The target was a cupredoxin family protein from Pseudomonadota.

Target sequence: MKHLLVASALMLVSLSSLASSSHGYAFGAPAEASQATRTIEVKLKDIAFDPASLQVKAGETVRFVLVNEGNLPHEFNLGSKAMHVEHQKEMIAMQGKLFTGHGGHEHHAANTVLLQPGQRGELTWTFSKSAPIEFACNVPGHYQAGMVGPITIE

Starting minibinder: MKKKFKVEVLKPSEKAVEKIKNYEEEYEIFKKYLKKVEKAVEEAEDLEELVELIEENAGKYFGIFKIDNNTLMLFFISKGYYHLILITLEE

Backbone model:
């Protein structure tokens, strides 16, 4: 069934190939921590990231170790500016469900980690060459208040 | 027992402020409407009433986001200027 979906979507080219894990994101894919060759600690503060910018290489797998040192809930989200703008609309619509898992789904995606004050988390990512992206907090208002940084993928 | 709310004002980053040509003027407007928020905080008995009072008295200038049952985040909306106000129910 899944092979049918892949084959019929693409072409007459012989295609056993590839539901690539990068299929969902132009800038790469989630990865396991054991695949990382570098670990970067990112501190989330009210209203900032430390470091304020990131540099990575295309093809590199980076393990991000995240610590929310602030008194507010925060997010570490990888994406283009357009993706952040769209995600902000989603988070505004959540209206008090942001960190709750009751009977429904919390806000989960492979490219984001939501952190309560004092909470630690991790995100491991293999980067692909792409247009410029950002890491950001999309808790409403936080991006606009400056909780965003550039990621240079070289 | 009347509820207590903690109000914290969080400044935007220097990078965000650099996008605002008339920061001093926008900050004075913010302070004016912050006073309306503070009055709502003093008058409200619970978070739902607080939201209603803020919407009535300052809603054109503040976006309101409910983080959880005890916490509101307000963000000031004026010509691209953003100040954040965290309001937490302490009781």
């Amino acid at each position: 069934m899944k092979h049918l979906l892949v084959a019929s979507a693409l072409m007459l080219v012989s295609l056993s190939s590839l539901a690539s894990s990068s299929h969902g994101y132009a800038f790469g894919a989630p990865a396991e921590a054991s695949q990382a060759t570098r670990t970067i600690e990112v501190k989330l503060k009210d209203i900032a990231f430390d470091p304020a910018s990131l540099q990575v290489k295309a093809g590199e797998t980076v393990r991000f170790v995240l610590v929310n040192e602030g008194n507010l809930p925060h997010e570490f989200n990888l994406g283009s500016k357009a993706m952040h703008v769209e995600h902000q609309k989603e988070m505004i619509a959540m209206q008090g469900k942001l960190f709750t898992g009751h009977g429904g789904h919390e806000h989960h995606a492979a490219n984001t980690v939501l952190l309560q004050p004092g909470q630690r988390g991790e995100l491991t990512w293999t980067f692909s060459k792409s247009a410029p992206i950002e890491f950001a907090c999309n808790v409403p208002g936080h991006y606009q208040a400056g909780m965003v940084g550039p990621i240079t993928i070289e | 027992m009347k509820k207590k709310f903690k109000v914290e004002v969080l400044k935007p980053s220097e990078k965000a402020v650099e996008k605002i040509k008339n920061y001093e003027e926008e900050y004075e407007i913010f302070k004016k409407y912050l006073k309306k928020v503070e009055k709502a905080v003093e008058e409200a008995e619970d978070l739902e009433e607080l939201v209603e009072l803020i919407e009535e008295n300052a809603g054109k200038y503040f976006g309101i986001f409910k983080i959880d049952n005890n916490t509101l985040m307000l963000f000031f909306i004026s010509k691209g200027y953003y100040h954040l106000i965290l309001i937490t129910l302490e009781e």

All structures and binding effects were computed, not measured, and may be mistaken.

The first step combined p.Leu10Tyr, p.Pro12Tyr and p.Phe65Leu. Binder Leu10 had touched target Ile47 and Leu72, binder Pro12 target Ala145, and binder Phe65 target Met91, Ile92, Gln95, Leu98 and Pro140. Predicted affinity was lower than for the starting design. No reliable pose emerged, and no single swap could be blamed.

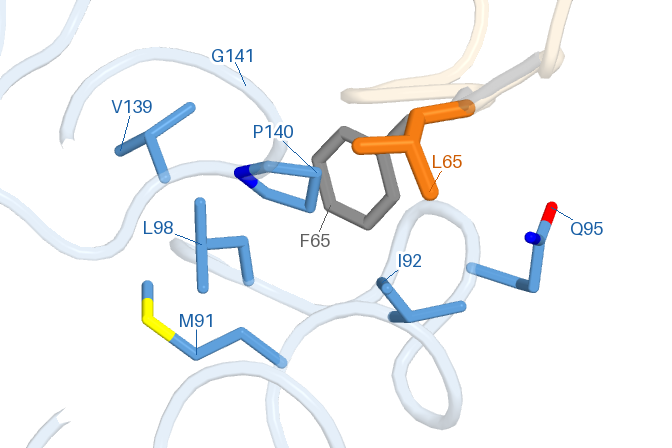
The p.Phe65Leu swap is overlaid on the earlier pose, with the old side chain gray, the new one orange and target residues, including Leu98 and Pro140, blue. The close-ups each come from a single predicted structure, whose polar contacts are dashed; only those that persist from model to model count as bonds in the text.

Step two, p.Ser13Thr, changed a loop residue hydrogen-bonded to the backbone of target Ala145. Predicted affinity stayed about level, and the swap was set aside. Threonine kept the backbone-to-backbone bond and reached target Gly146 but lost serine's side-chain bond, perhaps an even trade.

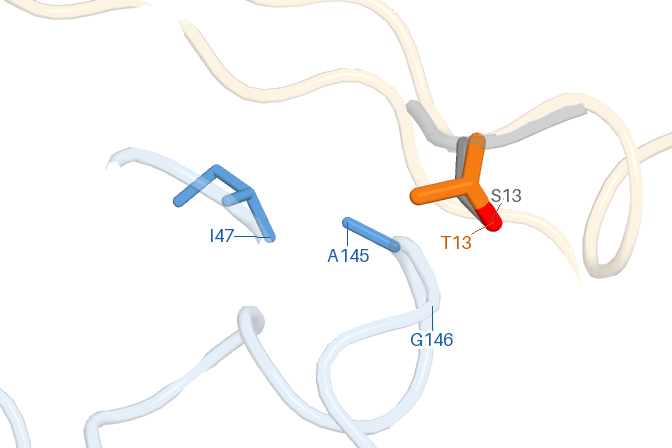
The p.Ser13Thr swap is shown with target Ala145 and Gly146.

Next, p.Tyr82Pro replaced a loop tyrosine resting against target Gln144. This was predicted to improve binding and became the running best. Proline only grazed target Gln144 and Ala145, so contacts did not explain the gain; a stiffer loop may have contributed.

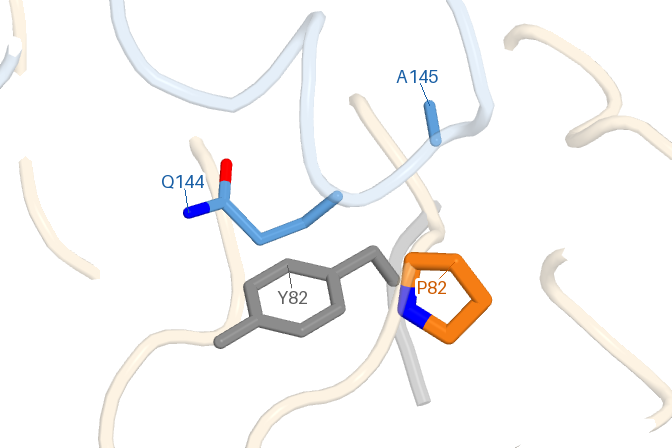
The p.Tyr82Pro swap is shown with target Gln144 and Ala145.

In step four, p.Leu86Phe altered a fourth-strand residue packed against target Leu72. Predicted affinity fell far below the running best. The model found no convincing pose, possibly because the ring fitted poorly where leucine had nestled.

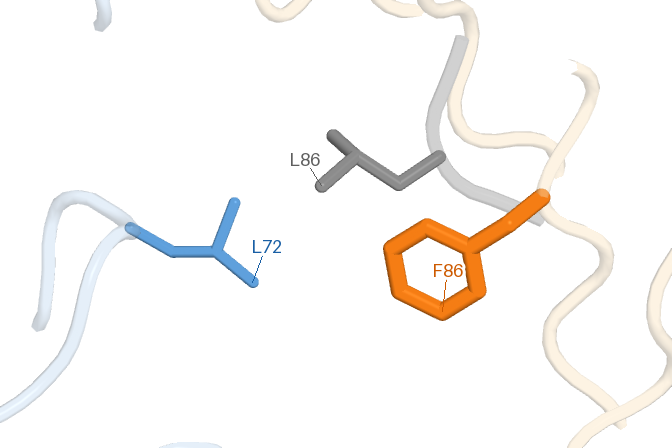
The p.Leu86Phe swap is shown with target Leu72.

Step five joined p.Ile64Val, p.Ile67Met and p.Pro82Leu. Binder Ile64 had made a backbone hydrogen bond to target Gln95, binder Ile67 had touched target Pro73, and binder Pro82 had skimmed target Gln144 and Ala145. The set was predicted to impair binding severely. The pose was uncertain and the cause unresolved.

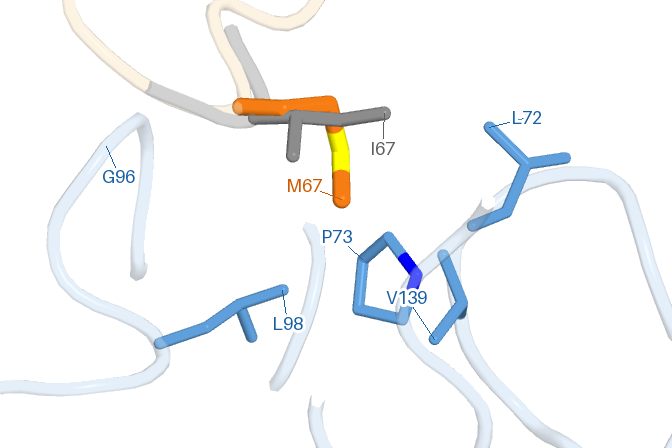
The p.Ile67Met swap is overlaid on the earlier pose near target Leu72 and Pro73.

Step six, p.Phe65Thr, replaced the second-strand ring lying against target Ile92, Gln95, Leu98 and Pro140. Predicted affinity was much lower, with no dependable pose. A small polar side chain probably could not cover this broad, mostly nonpolar patch.

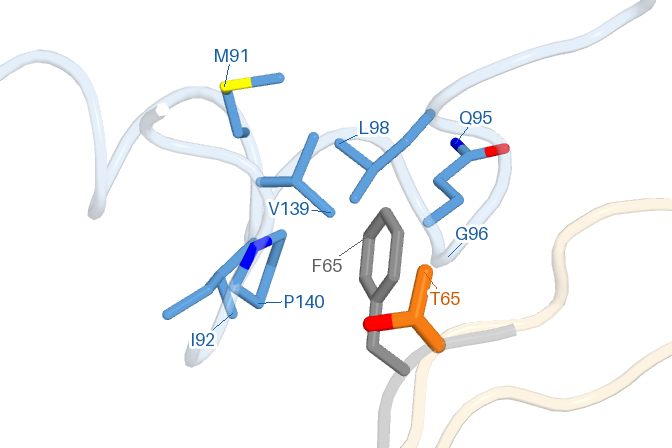
The p.Phe65Thr swap is shown with target Ile92, Gln95, Leu98 and Pro140.

With p.Ser13Pro, step seven returned to the serine whose backbone bonded to target Ala145. A large drop in affinity was predicted, and the binder could not be placed reliably. Proline lacks an amide hydrogen and restricts the backbone, either of which could have broken that bond.

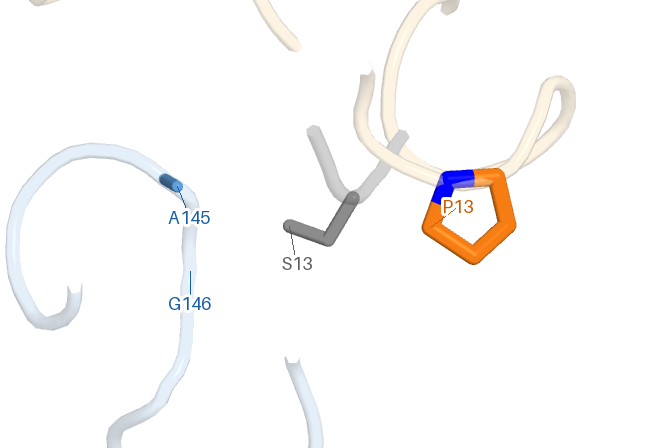
The p.Ser13Pro swap is overlaid on the earlier pose beside target Ala145 and Gly146.

Step eight paired p.Lys66Gly with p.Ile77Lys. Binder Lys66 had formed backbone hydrogen bonds with target Gln95 and Gly96, while binder Ile77 had no lasting target contact. Predicted affinity hardly moved, and neither swap was retained. Neither new residue engaged the target steadily, suggesting that those bonds were dispensable.

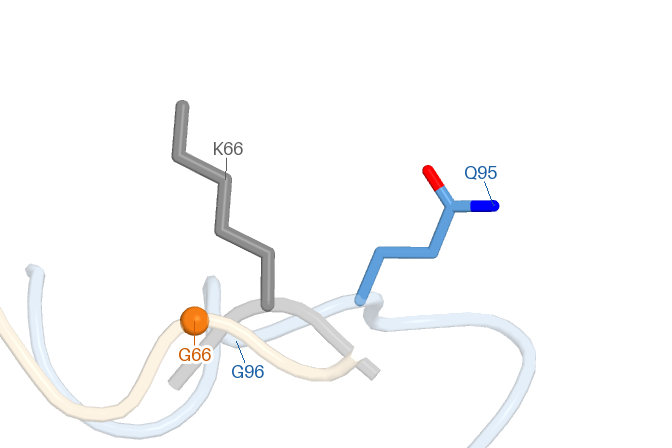
The p.Lys66Gly swap is shown with target Gln95 and Gly96.

Step nine introduced p.Leu10Ile and p.Phe75Tyr. On the first strand, binder Leu10 had touched target Ile47; on the third, binder Phe75 had met target Ile92, Pro140 and Gly141. Predicted affinity was higher, and both swaps entered the running best. Isoleucine still touched Ile47, and tyrosine kept Ile92 and Pro140 but lost Gly141. These contacts left the gain unexplained.

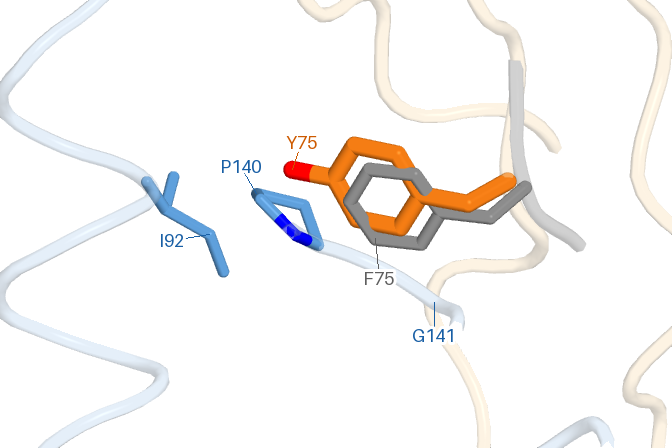
The p.Phe75Tyr swap is shown with target Ile92, Pro140 and Gly141.

Step ten comprised p.Pro12Thr, p.Lys66Leu and p.Leu86Ala. Binder Pro12 had rested on target Ala145, binder Lys66 had bonded to target Gln95 and Gly96, and binder Leu86 had touched target Leu72. Together they were predicted to impair binding greatly, and no credible pose remained. Alanine may have been too short to reach Leu72, though its effect was not isolated.

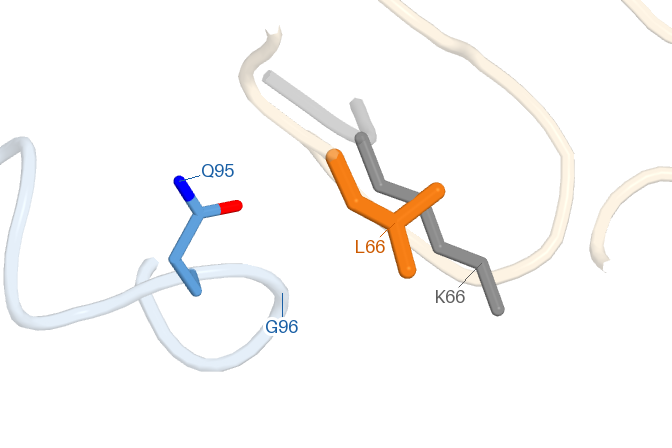
The p.Lys66Leu swap is shown with target Gln95 and Gly96.

Step eleven made p.Ser13Val, p.Lys66Asp and p.Pro82Ser. The old residues had, respectively, bonded to target Ala145, bonded to target Gln95 and Gly96, and brushed target Gln144 and Ala145. Predicted affinity came out lower. Valine kept the backbone bond, aspartate only grazed Gly96, and serine gained hydrogen bonds to target Gly141 and Gln144. However, binder Ala16 and Leu84 left target Ala145, and such lost packing may have outweighed the new bonds.

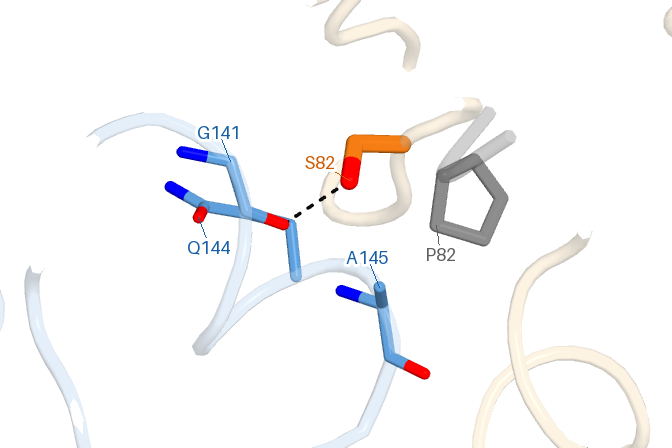
The p.Pro82Ser swap is shown with target Gly141, Gln144 and Ala145.

In step twelve, p.Ile64Leu and p.Phe65Met changed neighbors that had, respectively, bonded to target Gln95 and covered target Ile92, Gln95, Leu98 and Pro140. The pair was predicted to impair binding. Leucine scarcely reached Gln95, and methionine touched target Leu98, Phe99 and Pro140. Binder Lys66 also lost its backbone bonds, so the second strand may have sat less snugly without the ring.

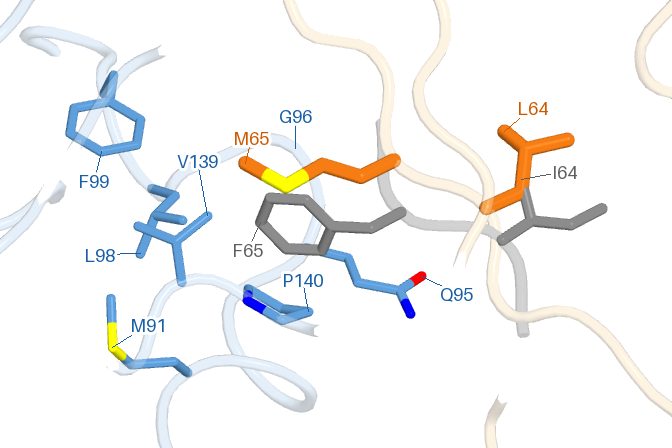
The p.Phe65Met and p.Ile64Leu swaps are shown with target Gln95, Leu98, Phe99 and Pro140.

Step thirteen combined p.Met73His, p.Pro82Met and p.Leu84Gln. Binder Met73 had touched target Pro140 and His142, binder Pro82 had grazed target Gln144 and Ala145, and binder Leu84 had met target Ile47, Gly141 and Ala145. Predicted affinity was far lower. Histidine hydrogen-bonded to His142 and methionine lay against Gln144, but glutamine kept only Ile47, and binder Pro12 and Ser13 lost their hold on Ala145. Polar groups probably suited this nonpolar center poorly.

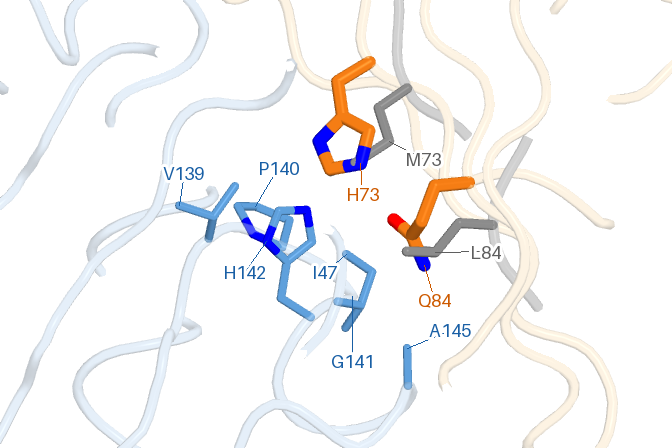
The p.Leu84Gln and p.Met73His swaps are shown with target Ile47, Gly141, His142 and Ala145.

Step fourteen applied p.Met73Phe and p.Leu84Ile to the same strand residues, the former against target Pro140 and His142, the latter against target Ile47, Gly141 and Ala145. Higher predicted affinity made this the running best. Phenylalanine spanned target Leu72, Pro73, Val139 and His142, while isoleucine met target Ile47, Leu72, Gly141 and His142. Fuller nonpolar packing around Leu72 and His142 likely helped, although the swaps' shares were unknown.

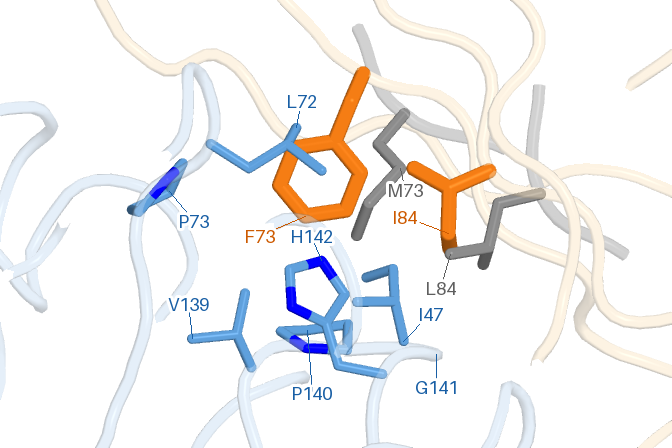
The p.Leu84Ile and p.Met73Phe swaps are shown with target Ile47, Leu72, Pro73, Val139 and His142.

Step fifteen paired p.Tyr75Phe, at a residue touching target Pro140 and Gly141, with p.Leu86Phe, at one touching target Leu72. Predicted affinity dropped steeply, and no trustworthy pose was found. Because p.Leu86Phe had done this alone, it was the likelier cause.

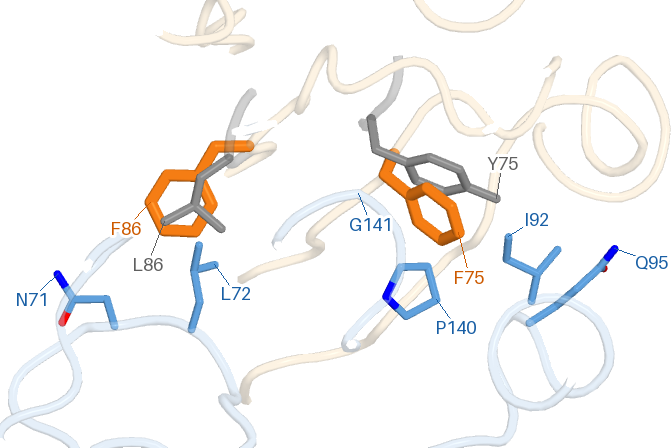
The p.Tyr75Phe and p.Leu86Phe swaps are shown with target Leu72, Pro140 and Gly141.

In step sixteen, p.Ile67Ser and p.Tyr75His replaced binder residues lying against target Pro73 and against target Pro140 and Gly141, respectively. They were predicted to impair binding heavily, leaving the pose undefined. Both put smaller, more polar groups against target prolines, which may have cost nonpolar packing.

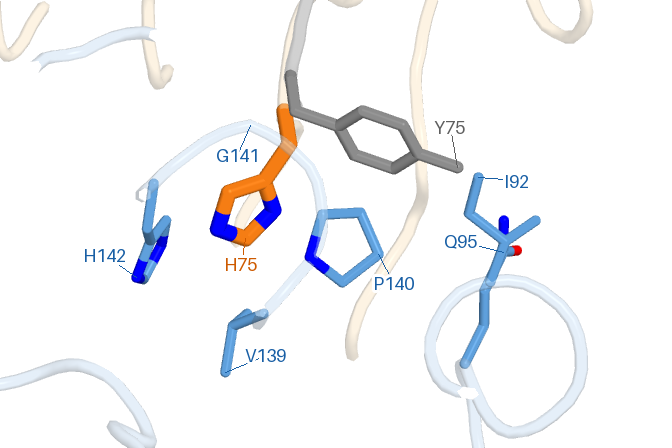
The p.Tyr75His swap is shown with target Pro140 and Gly141.

Step seventeen brought together p.Ser13Thr, p.Leu72Ile and p.Ile77Lys. Binder Ser13 had bonded to target Ala145, whereas binder Leu72 and Ile77 had no steady target contact. The combination was predicted to improve binding and was kept. Threonine preserved the backbone bond and added target Gly146, the other new residues stayed clear of the target, and binder Phe76 now met target Gln144. Since p.Ser13Thr alone had been neutral earlier, the source of the gain was unclear.

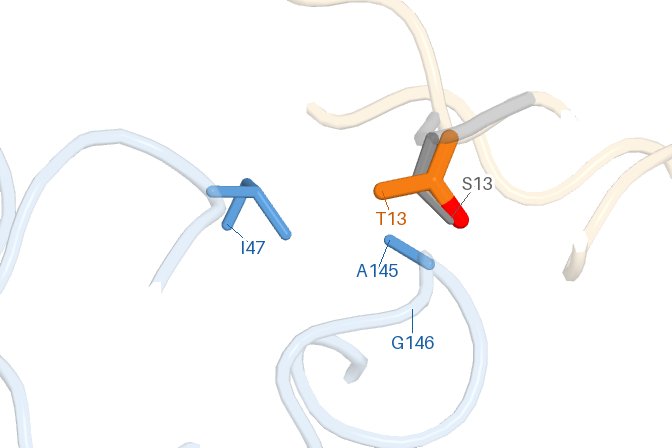
The p.Ser13Thr swap is shown with target Ile47, Ala145 and Gly146.

This design was the overall best, with a confidently modelled interface and much higher predicted affinity than the start. It carried p.Leu10Ile, p.Ser13Thr, p.Leu72Ile, p.Met73Phe, p.Phe75Tyr, p.Ile77Lys, p.Tyr82Pro and p.Leu84Ile.

Final sequence: MKKKFKVEVIKPTEKAVEKIKNYEEEYEIFKKYLKKVEKAVEEAEDLEELVELIEENAGKYFGIFKIDNNTIFLYFKSKGYPHIILITLEE

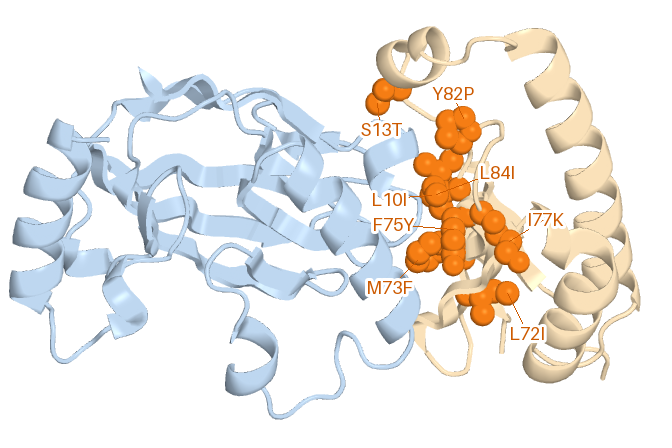
The final complex is shown with the target pale blue, the binder pale orange and side chains differing from the start as orange spheres.

Overall, the predictions favored a largely nonpolar binder face against the target's loops. The clearest preferences, from single swaps, were binder Phe65 over target Leu98 and Pro140, binder Leu86 against target Leu72, binder Pro82 near target Gln144, and serine or threonine at binder position 13, with its backbone bonded to target Ala145. Combined swaps supported binder Phe73 and Ile84 around target Leu72 and His142, binder Tyr75 over target Pro140, and branched nonpolar residues at binder positions 10 and 67.

The predictions disfavored proline at binder position 13, threonine at 65 and phenylalanine at 86. Less certainly, they argued against losing the ring at 65 in any form, alanine at 86, and serine, histidine or glutamine in the packed strand positions. New hydrogen bonds did not rescue predicted affinity when packing was lost with them.